# A minibinder interface on a Dickeya DUF4123 protein

The starting design is a four-helix minibinder of 71 residues, directed at a DUF4123 domain-containing protein from Dickeya. Every structure and outcome here comes from prediction, and nothing has been measured.

Target sequence: MSNSSEPDTAFDDFLALSALLTGFSQFELTGTGLTREYFTWLQHAAATPFKQLLHDFSAQPDDDALRLNWLEATVLTSLTLGPVARSLLRLWYTGQWVPITSVPDAAYFLSDAAWREALIWQAIHAHPQAIRQQEFGAWAEPPIAEWRTRG

Starting design: MKKSRRREKLRKLLRKELRKHKSKDSKSPKEFFKDVLNSEDFKKALVALLLDEDTRPKGKGKIVQVLIEVI

Predicted complex (target, then binder):
Amino acid sequence: MSNSSEPDTAFDDFLALSALLTGFSQFELTGTGLTREYFTWLQHAAATPFKQLLHDFSAQPDDDALRLNWLEATVLTSLTLGPVARSLLRLWYTGQWVPITSVPDAAYFLSDAAWREALIWQAIHAHPQAIRQQEFGAWAEPPIAEWRTRG
Amino acid sequence: MKKSRRREKLRKLLRKELRKHKSKDSKSPKEFFKDVLNSEDFKKALVALLLDEDTRPKGKGKIVQVLIEVI
């Protein structure tokens, strides 16, 4: 039996929830390399509401259609769980975190990997490298401004 | 698969909007990305793309509406 500081069940639930919420497969989300970072972050930044969201998710029938109905009808309309799901959805799609108790204009990029691997790039068939061509030239020089962000 | 052609047109428009902002004011990658995400033309094209079925999220539309609201 492996002894882990994080329950495997909770992480598996997080990955399944994220897949339903974002519309990307668990395989695609794993490919971003962000799943553990985001899981750990949500445990800190959304704490009790995040734990409740995962618990309630695990209590739903193991059926995608029923889980999607539940997400739309119950979670996204919930005063306590809705903000978690909304911030998680934005985090996945843009790499930006919106604090649960703040308005969206308080958004900030969680990490450098978060914005580079944000799902929006896959959705529009673009690459952050194309956006970063000027920065690639700056990469040959010290890329101080880019690396000073909290990512 | 006429919708796949429409999606490609929307993606081309989105990539064009990215290039427009890049050549105009490219200070840092994160600030550029933030400016693009706040662009109404970019948002409008992104919304059209996300609403064009066989996209993500795959929910019944409420999740897509929420995605539009949070971006």

Binder helix 1 runs along target W121 to I131, with R11 and R15 hydrogen bonding to the backbone. Helix 2 sets F33 among target F109, W115 and W121, and helix 3 reaches target I120 and I124. The following loop passes target T22 to E28, and helix 4 lies across target E72, L76 and R86 to T94.

Each design is compared with the parent sequence, the best one so far. Edited positions belong to the binder, and the residues they contact belong to the target.

## Helix 1 and the aromatic patch

The first design combines R11S and L37V. R11 hydrogen bonds to the A123 backbone and lies against I124 and H125, while L37 grazes I120. The substitutions reduce predicted affinity. S11 hardly reaches the target, V37 still only grazes I120, and binder R15 loses its backbone hydrogen bonds. Serine is probably too short to hold this edge in place.

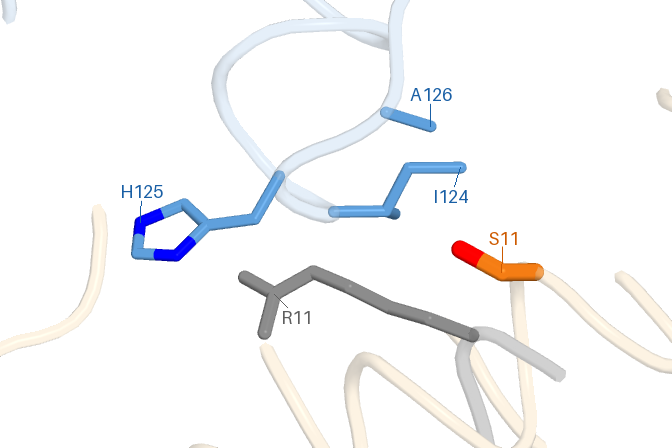
R11S beside target I124, H125 and A126, with the old side chain gray, the new one orange and target residues blue. Throughout, dashed lines are the polar contacts of just the one model drawn; only those that persist from model to model count as bonds in the text.

Next come R11M, R15Y and F33N. Both arginines bond to the backbone along A123 to H125, and F33 sits among T94, F109, W115, I120 and W121. The takeaway is that predicted binding deteriorates. The pose shifts, neither M11 nor Y15 replaces those bonds, and N33 keeps only F109 and W115. A small amide seems a poor match for this largely nonpolar patch.

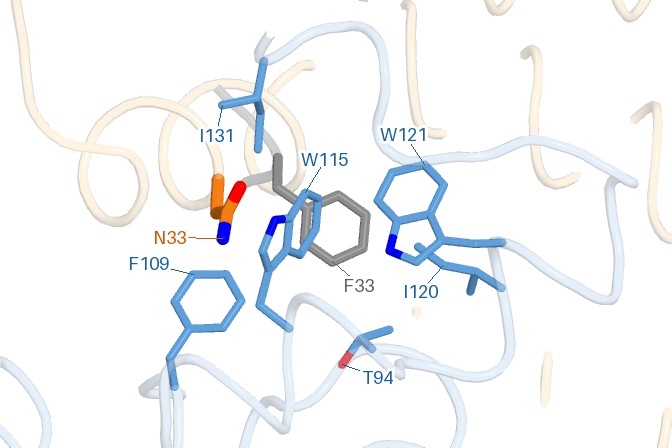
F33N among target T94, F109, W115, I120 and W121.

P29G, K62P and V66T alter residues that touch W115 and E135, E72 and L76, and L76 and R86, respectively. The model marks this as probably a neutral change. G29 gains a backbone hydrogen bond to E135 and T66 adds L89, while P62 loses L76 and its bond to E72. Gains and losses may cancel.

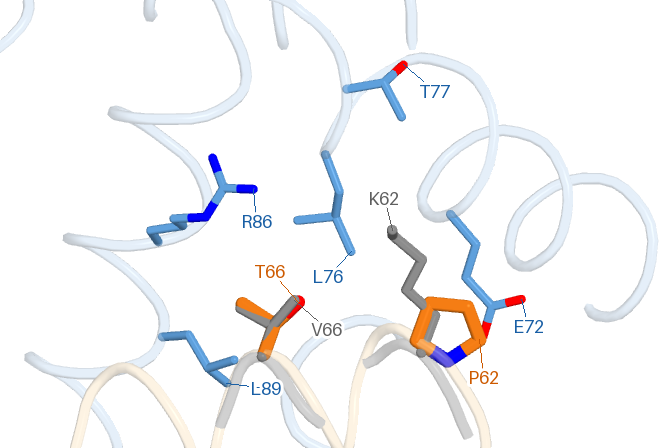
V66T and K62P near target E72, L76, R86 and L89.

R11E, F33L and L46A change the arginine at A123, the ring in the aromatic patch and a helix 3 leucine that brushes I120 and I124. Set against the parent sequence, this variant is a much weaker predicted binder. In a shifted pose, E11 has no lasting contact, L33 keeps only W115 and W121, and A46 meets I120. Glutamate cannot donate hydrogen bonds to backbone carbonyls, which may explain part of the loss.

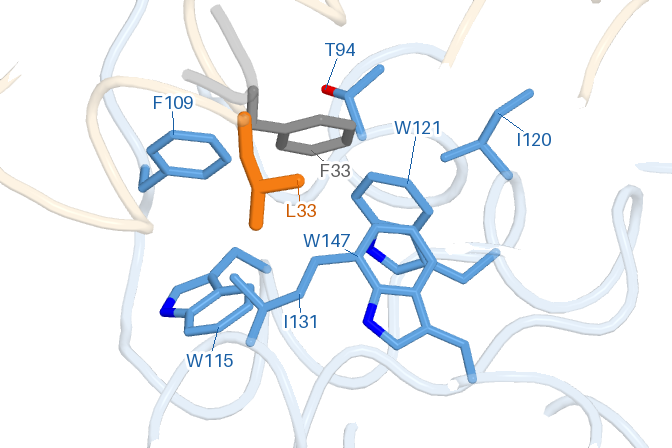
F33L among target F109, W115, I120 and W121.

The next edits are L14Q, L18N and R56K. Both leucines rest on I124, with L18 also reaching W121 and I131. R56 lies over G23 and F24 and forms a salt bridge with E28. The predicted hold becomes far looser, and the binder cannot be placed reliably. Making both leucines polar could undo the nonpolar face of helix 1, but there are no contacts to test that idea.

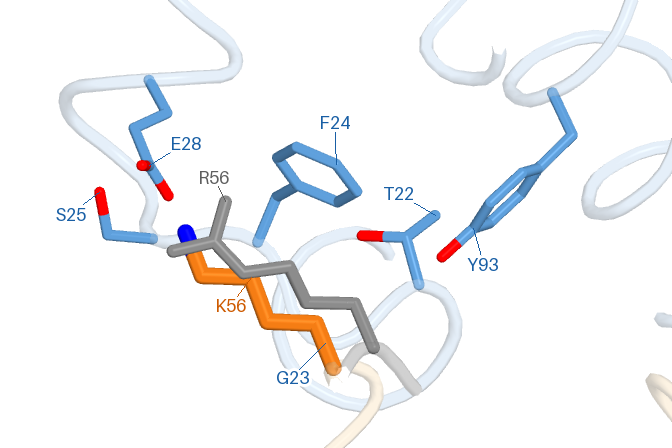
R56K laid onto the parent pose near target G23, F24 and E28.

L14M, L37P and K62L replace the leucine on I124, the leucine near I120 and the lysine across E72 and L76. Together they are predicted to weaken binding. M14 and L62 preserve the old contacts, but P37 has no steady partner and the pose moves. Proline may distort helix 2, since it cannot donate a helical backbone hydrogen bond.

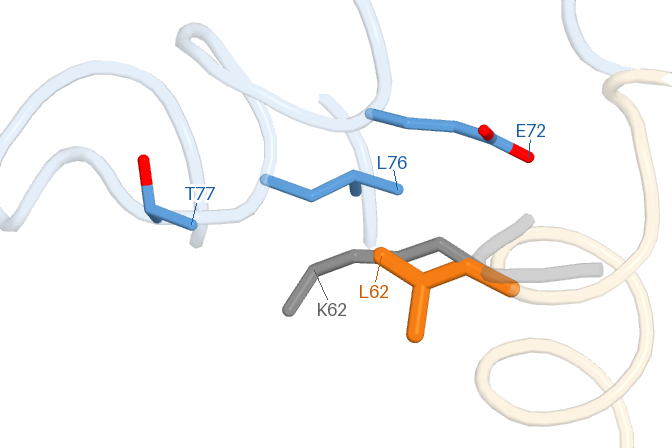
K62L beside target E72, L76 and T77.

## Helices 2 and 3 and the flanking loops

S26V, K30Q and L46F change a loop serine with no regular contact, a lysine on F109 and the leucine brushing I120 and I124. These substitutions enhance predicted affinity, and all three enter the parent sequence. V26 stays clear of the target, while Q30 keeps F109 and adds a hydrogen bond to the A107 backbone. F46 settles against Y93, I120 and I124, plausibly filling space that leucine leaves open, though no edit can take sole credit.

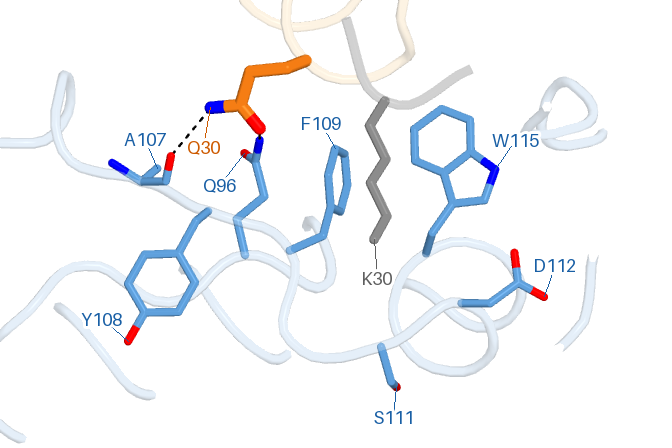
K30Q near target A107, F109, D112 and W115.

In this parent, R56 touches G23, V66 touches L76 and R86, and E69 just reaches P104. With R56L, V66I and E69V, modelled binding deteriorates. L56 only skims T22, G23 and Y93, while I66 and V69 behave like their predecessors. Arginine's reach may matter, but the contacts explain little.

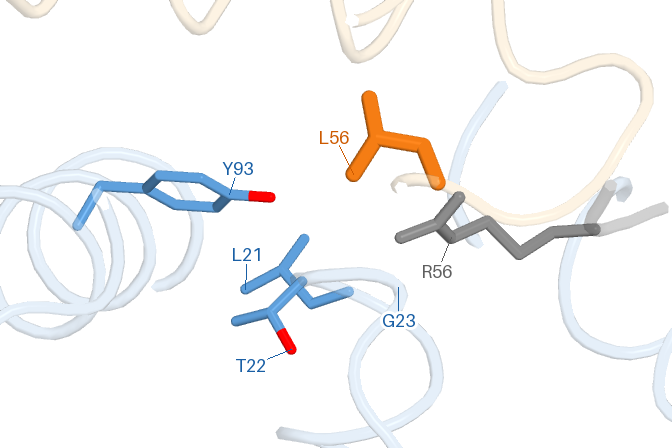
R56L near target T22, G23 and Y93.

Q30V, F46S and P57Y replace the glutamine at A107 and F109, the ring on Y93, I120 and I124, and a proline currently without a steady contact. The prediction is a much worse binder. Y57 gains hydrogen bonds to the backbone of L20, L21 and G23, but S46 keeps only I120 and V30 moves to W115. As the pose shifts, binder R11 loses its bond to A123 and L14 leaves I124. The new loop bonds apparently cannot offset losses at the center.

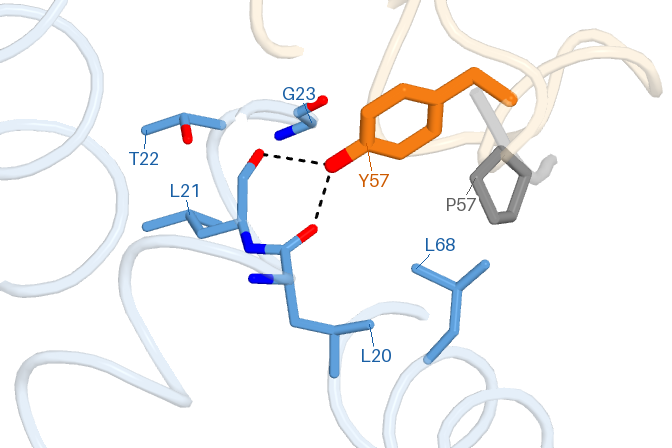
P57Y beside target L20, L21, T22 and G23.

L14M, R15L and R56H edit the leucine on I124, the arginine bonded to I124 and H125, and the arginine on G23. This variant is predicted to bind far more weakly than the parent sequence. M14 keeps I124, L15 touches A126 and H56 loses steady contact. The pose moves and binder R11 also lets go of A123, so the loss of backbone bonding along helix 1 is a likely contributor.

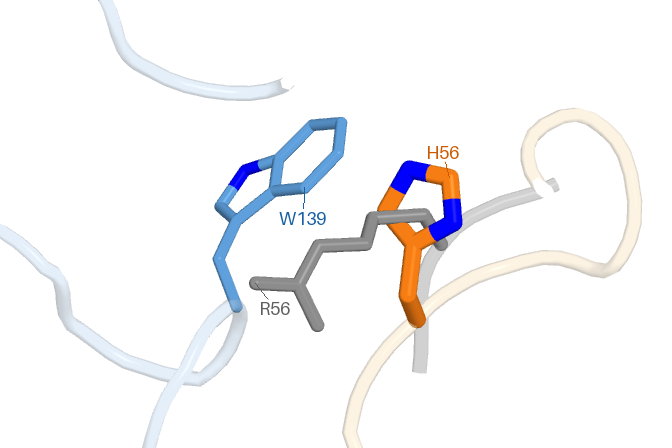
R56H shown with target W139.

## The I131 region and the E72 side

L18Y comes with P29G. Here L18 touches I124, and P29 touches F109, W115 and I131. The predicted hold is tighter, and both edits are carried forward. Y18 reaches I131 and W139, G29 only brushes W115, and the pose shifts so that binder R7 takes over from R11 at A123 to H125. Since P29G also appears in the earlier neutral design, the gain may depend on this new seating of helix 1.

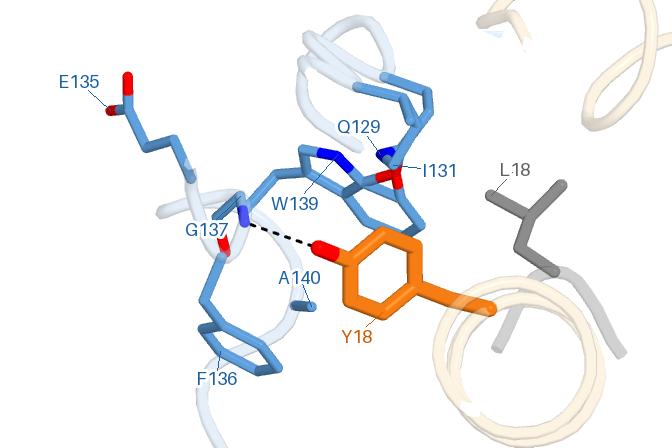
L18Y near target Q129, I131 and W139.

G59M, K60R and V70I follow. G59 skims L68 and E72, K60 hydrogen bonds to N69 and E72, and V70 sits on R86 and R90. The set is predicted to leave binding about unchanged, so the parent stays. M59 reaches T22 and Y93, R60 forms a salt bridge with E72, and I70 adds L89. The pose shifts, however, and binder Q30 and L37 lose contacts around the aromatic patch, perhaps offsetting those gains.

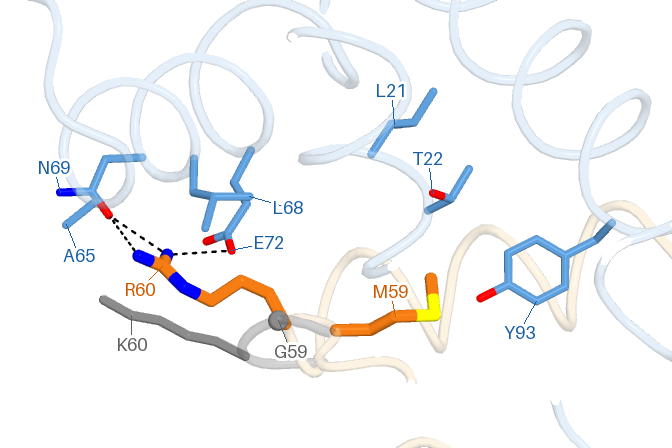
K60R and G59M near target T22, N69, E72 and Y93.

L10F, L37H and K62L alter contacts with I124, with T94, Q96 and F109, and with E72, respectively. The substitutions sharply reduce predicted affinity, and no dependable complex emerges. Rings at 10 and 37 might crowd the interface, but the cause remains unknown.

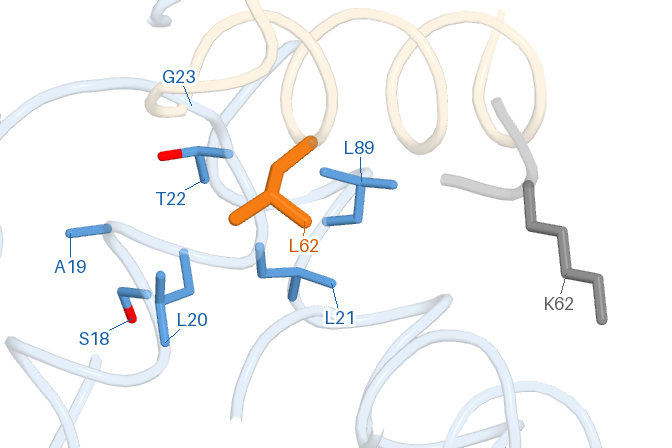
K62L laid onto the parent pose near target L20, L21, T22 and L89.

Y18D, V26I and F33M change the tyrosine on I131 and W139, a loop valine that makes no steady contact, and the ring in the aromatic patch. Predicted binding improves, and all three join the parent sequence. D18 keeps I131 and forms a salt bridge with R132, to which I26 also makes a backbone hydrogen bond. M33 retains all of phenylalanine's partners except I120. Engaging R132 probably helps, and flexible methionine may span the patch better than leucine or asparagine.

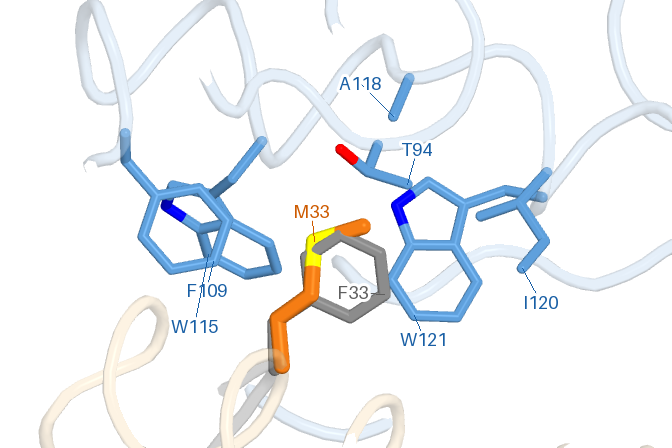
F33M among target T94, F109, W115, I120 and W121.

## Around W121 and I124

L14 now spans W121, I124 and I131, while G59 has no regular partner. L14V with G59M is probably a worse binder, according to the model. V14 keeps only W121, M59 touches T22 and the pose shifts. Valine likely lacks the reach to bridge this nonpolar surface.

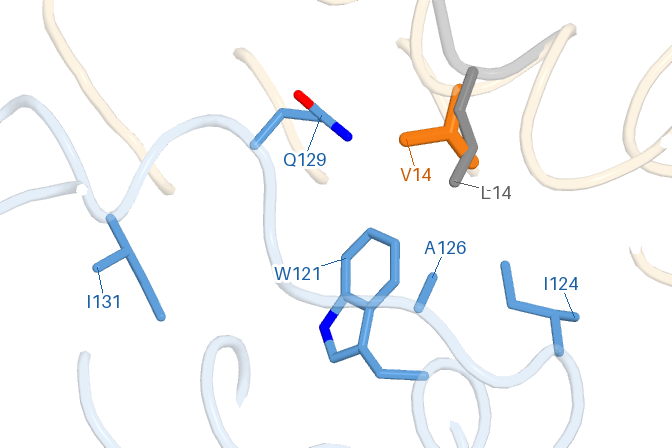
L14V near target W121, I124 and I131.

R7L, L49D and K62R replace the arginine bonded to A123, a leucine grazing A123 and I124, and the lysine on E72 and L76. Relative to the parent sequence, the variant is a weaker predicted binder. L7 stays on I124 and H125 without the hydrogen bond, and D49 makes no lasting contact. R62 adds T77 and a further bond to the E72 backbone, apparently too little to make up for the lost bond and a charge near I124.

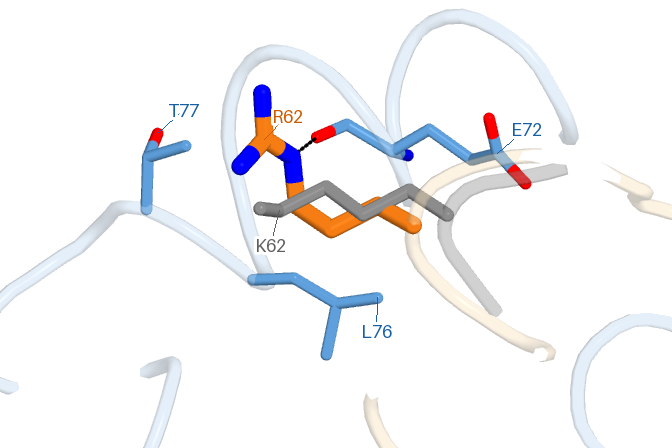
K62R beside target E72, L76 and T77.

D18Y, K34E and K60R edit the aspartate at I131 and R132, a lysine brushing F109, and a lysine now without steady contact. The predicted hold is much looser. Y18 meets W121, the salt bridge disappears and binder L14 loses I131. E34 has no regular partner, and R60 touches L68. Tyrosine belongs to an earlier improvement, so its value may depend on its neighbors, and K34E could share the blame.

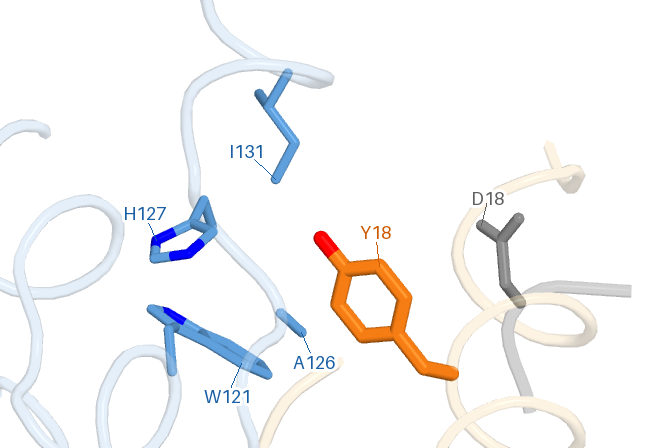
D18Y near target W121, A126, H127 and I131.

M33F, K60R and V70I change the methionine in the aromatic patch, the same free lysine, and the valine on R86 and R90. They are predicted to weaken binding. F33 regains I120, R60 touches L68, I70 trades R86 for L89, and binder K62 loses L76. The contacts offer no clear cause. K60R and V70I both appear in an earlier neutral design, which tentatively points to a preference for methionine at 33.

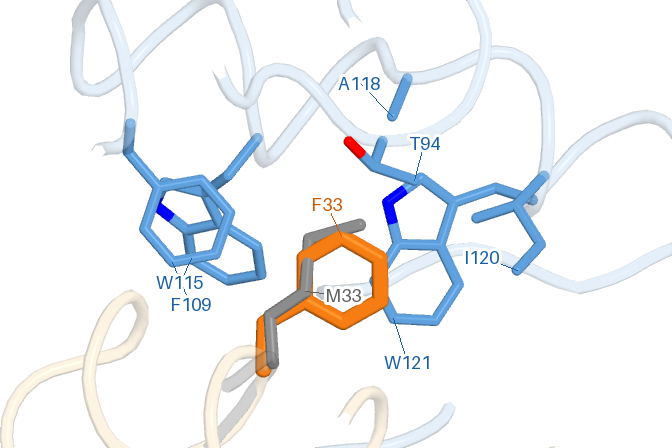
M33F among target T94, F109, W115, I120 and W121.

## The resulting complex

The best design is the parent established by Y18D, V26I and F33M. Relative to the start it carries L18D, S26I, P29G, K30Q, F33M and L46F. Its predicted binding is far better, and its interface is modelled with confidence.

Final design: MKKSRRREKLRKLLRKEDRKHKSKDIKSGQEFMKDVLNSEDFKKAFVALLLDEDTRPKGKGKIVQVLIEVI

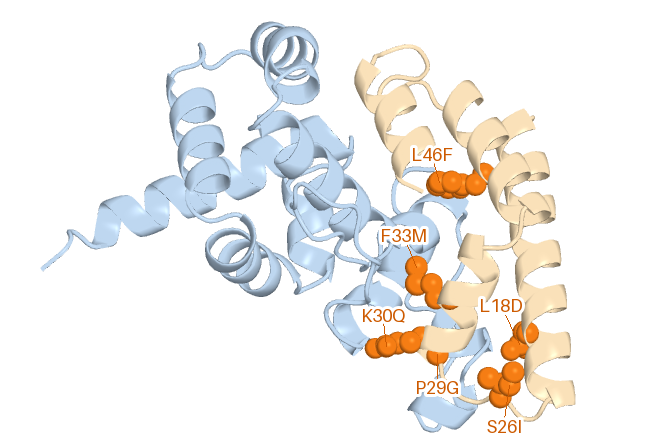
The whole final complex, with the target pale blue, the binder pale orange and side chains that differ from the start as orange spheres.

## What this target wants

The predictions favor a nonpolar center over target W115, I120, W121 and I124. That means leucine at binder positions 10 and 14, methionine at 33 and phenylalanine at 42 and 46, with L37 alongside on target T94.

Around that center they favor specific polar partners. Binder R7 and R11 bond to the target backbone from A123 to H125, D18 pairs with target R132, and Q30 bonds to target D112. The binder backbone at 26 and 29 meets target R132 and E135. Farther along, binder R56 and E69 pair with target E28 and R86, while I63, V66, L67 and V70 give helix 4 a nonpolar face.

The predictions disfavor designs that remove the helix 1 arginines or R56, shrink 14 or 46, put leucine or asparagine at 33, or replace L37. Extra contacts from binder positions 57 to 62 bring no net predicted gain in the designs tried. Because every design changes several residues at once, these preferences are firmer for the combinations than for any single position.